Nanobody recognition of a butterfly fatty acid-binding protein

The target is fatty acid-binding protein 2 from the swallowtail butterflies (Papilionidae). Its site for the nanobody spans several β-strands, neighboring loops and a few helical residues.

Target sequence: MSYLGKLYSHDRDENYESYIESLGLPADKVANLKNYKPQQKLEKNGDTYTLTAVSPVGNRVASFKVGEEFDETVAEGHKAKTTYTLDGNTLTQTQKFPDGNILYTKREYFDDKLIVTLTRTNWDGTAVRYYKA

Starting nanobody sequence: QVQLVESGGGVVQPGRSLRLSCAASGFTFRYHLMGWYRQAPGKQRELVASIQDVVDKINYADSVKGRFTISRDNSKNTMYLQMNSLKPEDTAVYYCATVNDTQFRFTKYWGQGTQVTVSS

This is the structural model for those sequences.
């Protein structure tokens, strides 16, 4: 697949700050996340995928098998039941929290761009992050 | 558990070389930003060099450029710092570090450090 191993760099956002504000996080975390503009790469080794988000402060790394639910620590003391599904060029991440909140992240890979759509239960907005190859 | 273990420190004369190693476990080594830091007595810990395989990037502090070389062997989960042309001002405890982040926070992890002393 042509998008595997390709580096996508953050370009611009729509409604991303409102999404971050909706998460109910401490103010310092909100400020840091609003300024978080990573590069990202999806790699495959066997049946394991590794999604790496690169920034000056460090990397976020997720390794997963498509369709297999796993426990993901998303912040100190906060865990989600997380599943990644892949349909063609579209990778969908579902994070289910104990309080019933669900975060949906859709990644649409193109040769020249990556479009990331962020939605969740209990928030009526849609956020989009645009990346360039 | 993230574990980082430095080795290779010692006492050497100015102009000599040392090679530091950092053995890593408890995380997916290949995909993480790795770095060497140092702290001289009475000073703040400072970045010496960092290596980022995912984007093929290496950075050095100005004070060590041309003398130090960072490298990694992903098959051994080990990072190295080759320190050539050592000077007394390189005397410090050297730490390896990585960031094991989550979606909504970053946590930096440190080794215990290895002493490097450059003196006559």
């Amino acid at each position: 697949m042509s998008y595997l191993g390709k580096l996508y760099s953050h370009d611009r956002d729509e409604n991303y700050e409102s999404y971050i504000e909706s998460l109910g996080l401490p103010a310092d975390k909100v400020a840091n996340l609003k300024n978080y503009k990573p590069q990202q790469k999806l790699e495959k080794n066997g049946d394991t995928y590794t999604l790496t988000a690169v920034s000056p402060v460090g990397n976020r790394v997720a390794s997963f098998k498509v369709g297999e639910e796993f426990d993901e620590t998303v912040a100190e003391g906060h865990k989600a039941k997380t599943t990644y599904t892949l349909d063609g060029n579209t990778l969908t991440q579902t994070q289910k929290f104990p309080d019933g909140n669900i975060l949906y992240t859709k990644r649409e890979y193109f040769d020249d761009k990556l479009i990331v759509t962020l939605t969740r239960t209990n928030w009526d907005g849609t956020a989009v992050r645009y990346y360039k190859a | 558990q993230v574990q980082l273990v430095e080795s290779g420190g010692g006492v050497v004369q100015p102009g000599r070389s040392l090679r530091l190693s950092c053995a890593a476990s408890g995380f997916t080594f290949r995909y993480h930003l790795m770095g060497w830091y140092r702290q001289a007595p009475g000073k703040q810990r400072e970045l010496v060099a960092s290596i980022q395989d995912v984007v093929d990037k290496i950075n050095y502090a100005d004070s060590v450029k041309g003398r130090f070389t960072i490298s990694r062997d992903n098959s051994k989960n080990t990072m190295y710092l080759q320190m050539n042309s050592l000077k007394p001002e390189d005397t410090a405890v050297y730490y390896c570090a990585t960031v094991n982040d989550t979606q909504f926070r970053f946590t930096k992890y440190w080794g215990q450090g290895t002493q490097v002393t450059v003196s006559s």

Every structure and effect described here is computed, not measured. Numbering is sequential along each chain rather than by an antibody scheme. Each trial mutates the best nanobody so far, called the reference, and is compared with it.

Trial 1 combines p.Asp101Met, p.Arg105Lys and p.Phe106Ser in CDR3, the third binding loop. Asp101 touches target Asn59 and forms a salt bridge and a hydrogen bond with target Arg60. Arg105 rests on target Glu76, and Phe106 on target Tyr36 and Val57. Predicted binding is much stronger, and the variant becomes the reference. Met101 lies against target Tyr36, Gly58, Asn59 and Arg60, Lys105 meets target Ala75, and Ser106 makes no lasting contact. Flexible nonpolar packing may suit this patch better than an ion pair, although the three effects cannot be separated.

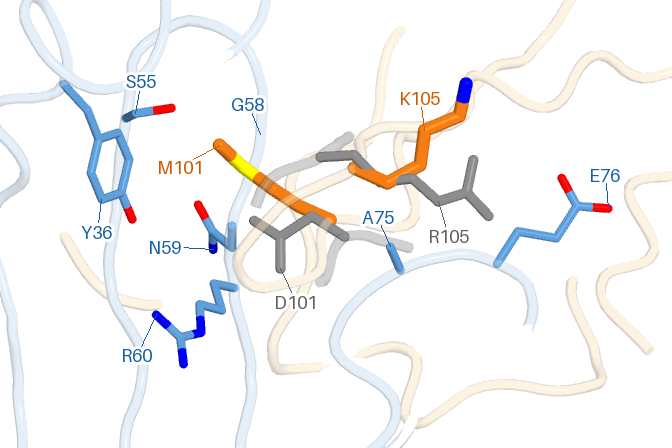
The mutations p.Asp101Met and p.Arg105Lys near target Tyr36, Arg60 and Ala75, with old side chains gray, new ones orange and target residues blue. Dashes in these pictures mark polar contacts in a single prediction; the text goes by what most predictions agree on, which may be fewer bonds.

Trial 2 introduces p.Val54Tyr in CDR2, where the valine sits against target Lys41, Thr52 and Val54 and hydrogen-bonds to that lysine through its backbone. The mutation is strongly disfavored by the calculation. No reliable binding geometry emerges, perhaps because the ring is too large for the space against these strands.

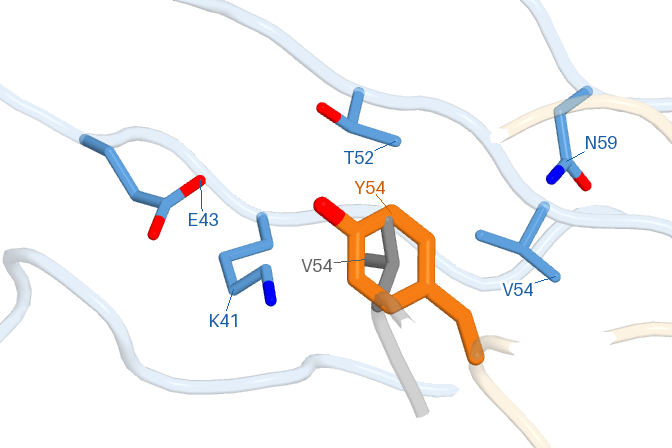
The mutation p.Val54Tyr beside target Lys41, Thr52 and Val54.

Trial 3 joins p.Leu33Pro, p.Gln52Glu and p.Phe104Tyr, one in each loop. Binder Leu33 touches target Gly58, and Gln52 contacts target Val54 and hydrogen-bonds to target Asn59. Phe104 nestles among target Leu23, Leu25, Leu33 and Val74. The set is predicted to destabilize the complex greatly. The nanobody cannot be placed with confidence; proline may distort its backbone, or the new charge may be poorly accommodated.

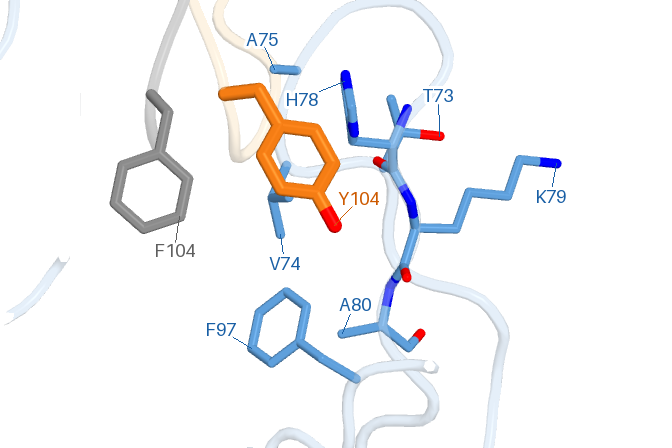
The mutation p.Phe104Tyr, with the variant overlaid on the reference pose, near target Thr73, Val74 and Ala75.

Trial 4 pairs p.His32Tyr in CDR1 with p.Asp53Gly in CDR2. His32 leans on target Val61, while Asp53 has no regular partner. The variant is expected to be a stronger binder, and both mutations are carried forward. Tyr32 keeps the contact and Gly53 makes none. Nearby, Gln52 gains a hydrogen bond to the backbone of target Ser55, and binder Leu33 and Val99 gain packing on target Val57 and Gly58, respectively, though binder Val54 loses some of its own. The benefit may come from a resettling of the loops.

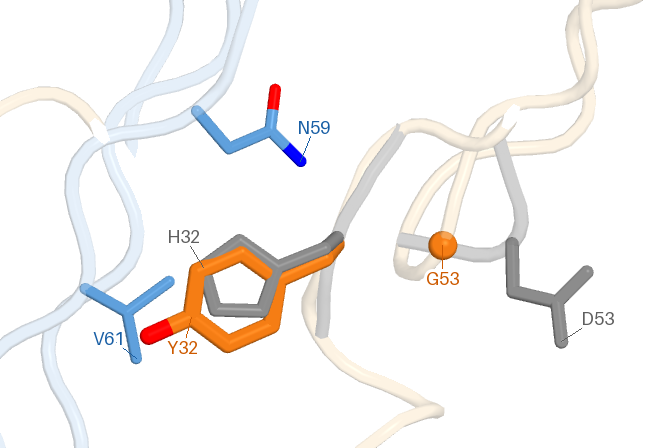
The mutations p.His32Tyr and p.Asp53Gly with target Asn59 and Val61.

Trial 5 makes p.Tyr32Leu and p.Leu33Ile in CDR1. The tyrosine covers target Val61, and the leucine target Val57 and Gly58. Predicted binding is much weaker. With no dependable model of the complex, the cause is uncertain, but losing the flat ring or adding a branch near the backbone could spoil the fit.

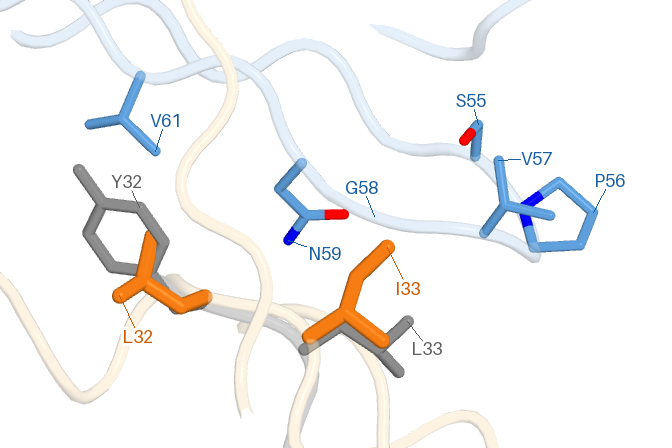
The mutations p.Tyr32Leu and p.Leu33Ile, overlaid on the reference pose, near target Val57, Gly58 and Val61.

Trial 6 alters CDR3 with p.Met101Leu and p.Thr102Tyr. Met101 spans target Tyr36 and Gly58 through Arg60, while Thr102 touches target Thr73 and Val74 and hydrogen-bonds to the latter's backbone. The pair is expected to reduce affinity sharply. Leu101 keeps a backbone hydrogen bond with target Asn59 but no longer packs against it or Arg60, and Tyr102 retains only target Thr73. Leucine probably lacks methionine's reach, and tyrosine seems unable to put its hydroxyl where threonine does.

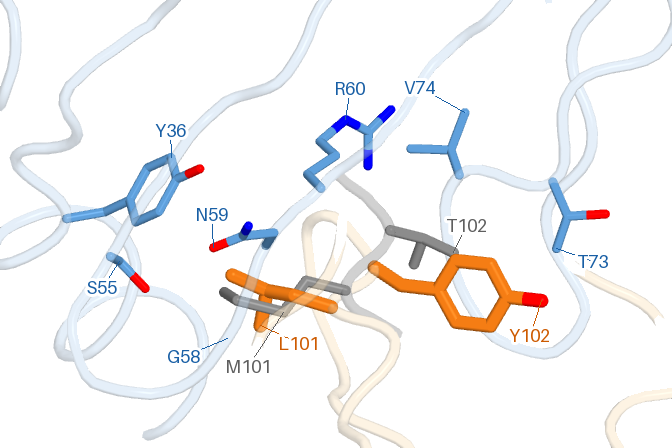
The mutations p.Met101Leu and p.Thr102Tyr among target Tyr36, Asn59, Arg60, Thr73 and Val74.

Trial 7 applies p.Phe104Tyr alone to the CDR3 ring that sits among target Leu23, Leu25, Leu33 and Val74. Predicted binding is essentially unchanged, and the reference keeps phenylalanine. Tyrosine preserves that packing and the backbone hydrogen bond with target Val74, while new polar contacts from neighboring residues to target Arg60 and Glu76 bring no net gain. The hydroxyl appears tolerated, which points to the other mutations as the trouble in trial 3.

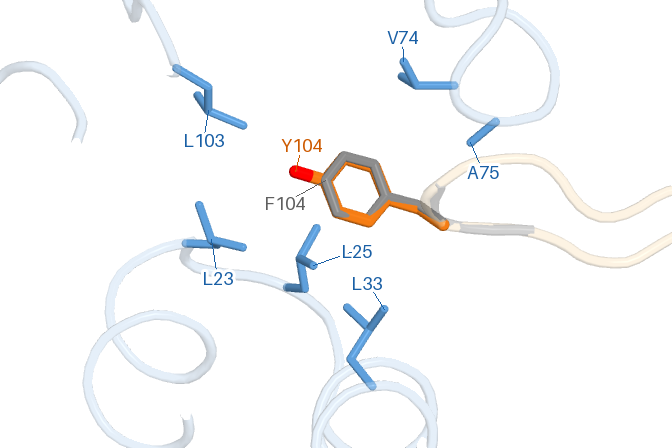
The mutation p.Phe104Tyr among target Leu23, Leu25, Leu33 and Val74.

Trial 8 places p.Ser106Pro at a CDR3 position with no persistent target contact. The calculation strongly disfavors it. Proline also stays clear of the target, yet binder Leu33, Thr102 and Lys105 lose packing on target Val57, Thr73 and Ala75, respectively, even as Met101 picks up that valine. A constrained backbone plausibly reshapes the loop.

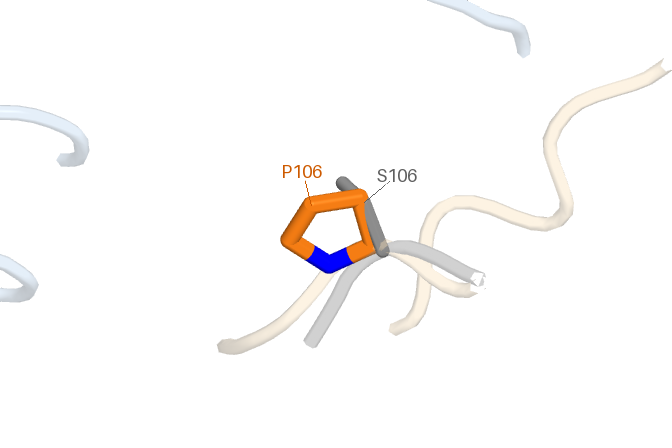
The mutation p.Ser106Pro, with no target residue near enough to draw.

Trial 9 couples p.Gln52Asn in CDR2 with p.Gln103Trp in CDR3. Gln52 touches target Val54 and hydrogen-bonds to target Ser55 and Asn59; Gln103 touches target Arg60 and Val74 and hydrogen-bonds to target Gln95. The variant is expected to be a weaker binder. The shorter Asn52 reaches only target Asn59. Trp103 finds target Val74, Phe97 and Leu103 but gives up the Gln95 bond, and Met101 loses its backbone bond with target Asn59. The added nonpolar contact apparently fails to repay these losses.

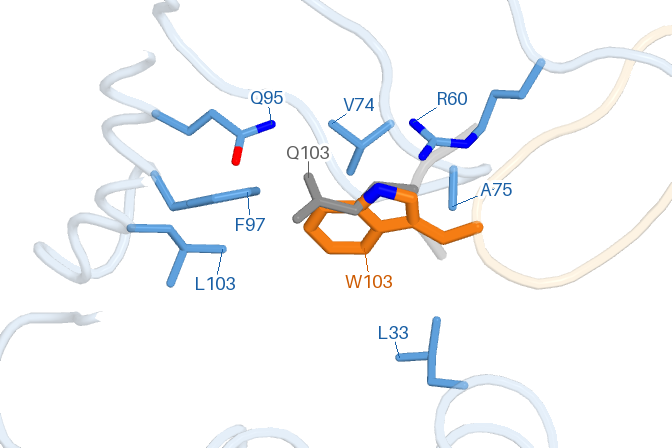
The mutation p.Gln103Trp near target Val74, Gln95, Phe97 and Leu103.

Trial 10 brings together p.Tyr32Asn, p.Leu33Asp and p.Gln103Trp. The two original CDR1 residues cover target Val57, Gly58 and Val61, and Gln103 engages target Arg60, Val74 and Gln95. The combination is predicted to destabilize the complex severely. No trustworthy arrangement is found, possibly because small polar groups match the nonpolar patch opposite CDR1 poorly.

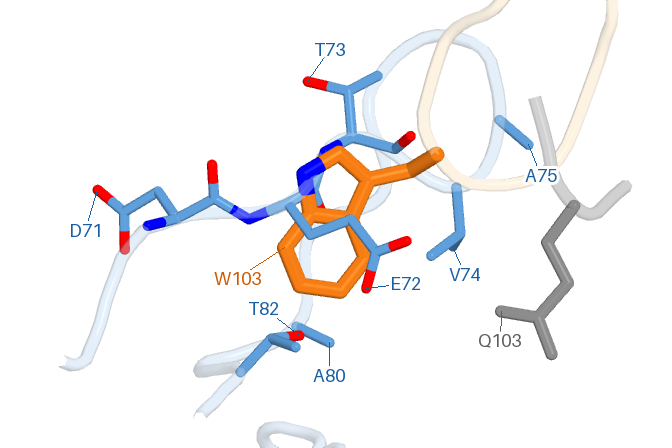
The mutation p.Gln103Trp, with the variant overlaid on the reference pose, near target Glu72, Thr73 and Val74.

Trial 11 comprises p.Gln52Leu, p.Gln103Met and p.Lys105Asp. The glutamines supply hydrogen bonds to target Ser55, Asn59 and Gln95, and Lys105 rests on target Ala75. Predicted binding is far weaker, and the binding geometry is unresolved. Nonpolar side chains cannot replace the amide hydrogen bonds, and Asp105 might be repelled by target Glu76.

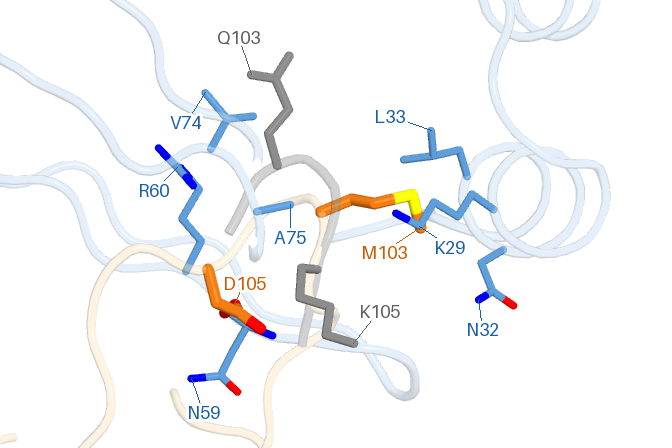
The mutations p.Gln103Met and p.Lys105Asp near target Lys29, Arg60, Val74 and Ala75.

Trial 12 changes consecutive CDR3 residues with p.Gln103Thr, p.Phe104Trp and p.Lys105Ile. On the target, Gln103 meets Arg60, Val74 and Gln95, Phe104 the leucine cluster and Val74, and Lys105 Ala75. These mutations are expected to reduce affinity substantially. Trp104 and Ile105 preserve their predecessors' contacts, the tryptophan adding target Ala75, but Thr103 keeps only target Val74 and Met101 leaves target Tyr36. Shortening residue 103 is a plausible cause, though it is not isolated here.

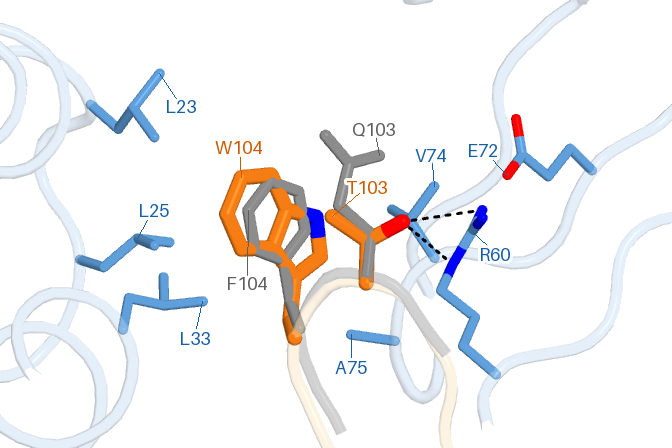
The mutations p.Gln103Thr and p.Phe104Trp with target Leu23, Leu25, Leu33, Arg60 and Val74.

Trial 13 combines p.Gly53Tyr, at a CDR2 position without a stable contact, and p.Phe104Tyr, in the target's leucine cluster. The pair is heavily disfavored by the calculation, which yields no convincing placement. Since Tyr104 alone is neutral, Tyr53 is the likely cause, perhaps through crowding or lost backbone freedom.

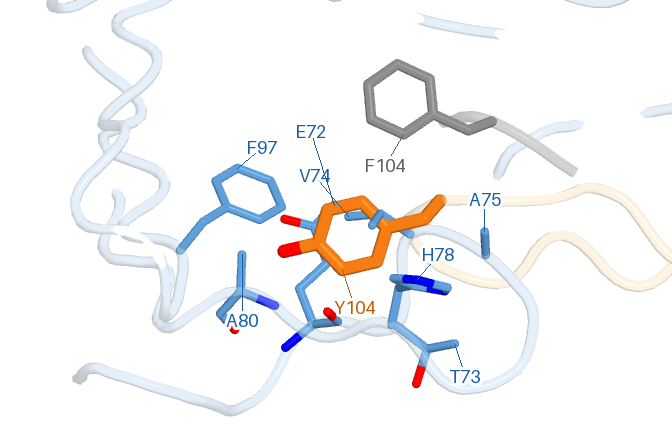
The mutation p.Phe104Tyr, with the variant overlaid on the reference pose, near target Val74, Ala75 and Phe97.

Trial 14 introduces p.Asn100Ile in CDR3, where the asparagine only grazes target Asn59. The mutation is predicted to stabilize the complex and enters the reference. Ile100 is just as peripheral, so its own contacts do not explain the gain. The effect may be indirect: binder Tyr32 now reaches target Asn59, and Val99 takes over from binder Leu33 against target Val57.

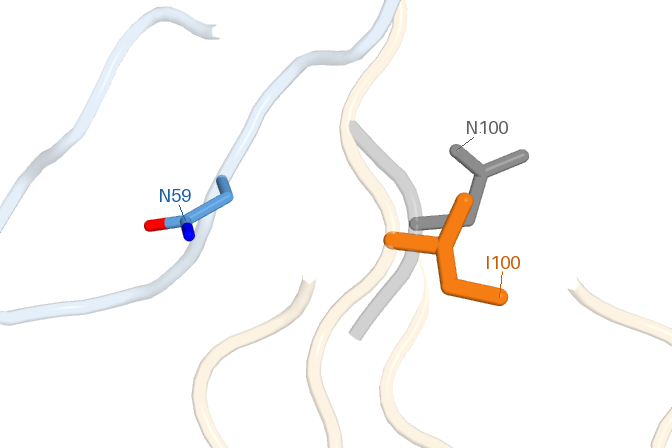
The mutation p.Asn100Ile beside target Asn59.

Trial 15 pairs p.Tyr32Ile in CDR1 with p.Val99His in CDR3. Tyr32 lies on target Asn59 and Val61, and Val99 on target Val57 and Gly58. The variant is expected to be a much weaker binder. The nanobody shifts, Ile32 keeps only target Asn59, His99 trades its packing for backbone hydrogen bonds to that same residue, and binder Tyr31 loses its contacts. The original pair probably helps set the binding orientation.

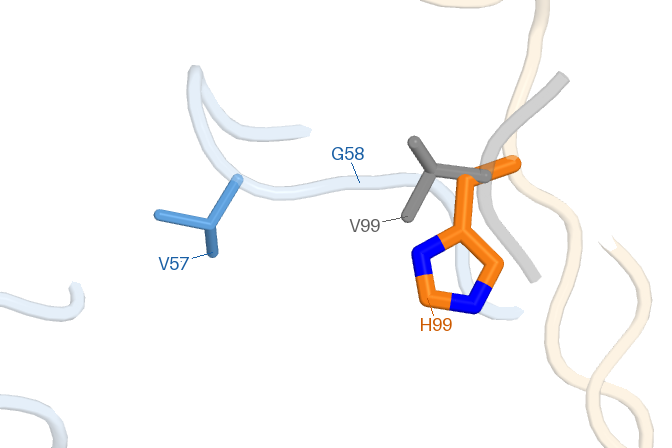
The mutation p.Val99His beside target Val57 and Gly58.

The best design overall is that of trial 14, carrying p.His32Tyr, p.Asp53Gly, p.Asn100Ile, p.Asp101Met, p.Arg105Lys and p.Phe106Ser. Its interface is modelled with confidence, and its predicted binding is far stronger than that of the starting nanobody.

Final nanobody sequence: QVQLVESGGGVVQPGRSLRLSCAASGFTFRYYLMGWYRQAPGKQRELVASIQGVVDKINYADSVKGRFTISRDNSKNTMYLQMNSLKPEDTAVYYCATVIMTQFKSTKYWGQGTQVTVSS

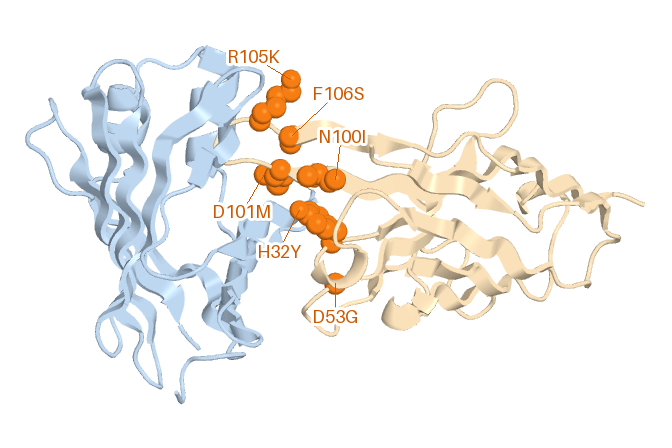
The whole final complex, with the target pale blue, the binder pale orange and side chains that differ from the start as orange spheres.

Against this target, the predictions favor a binder whose CDR3 combines nonpolar packing with well-placed hydrogen bonds. That means a compact valine at 99 against target Val57 and Gly58, a long, flexible methionine at 101 between target Tyr36 and Arg60, a threonine at 102 bonding to the backbone of target Val74, and a glutamine at 103 reaching target Gln95. Phenylalanine or tyrosine at 104 fits the target's leucine cluster, and lysine at 105 pairs with target Glu76. In the other loops, the favored design has tyrosines at 31 and 32 over target Val61, glutamine at 52 bridging target Ser55 and Asn59, and valines at 54 and 55 against the strands. Isoleucine is preferred to asparagine at 100 despite minimal contact.

The calculations disfavor tyrosine's bulk at binder positions 53 and 54 and proline at 106. With less certainty, because the mutations come in groups, they also argue against removing the ring at 32, replacing the leucine at 33, or giving up the glutamines at 52 and 103.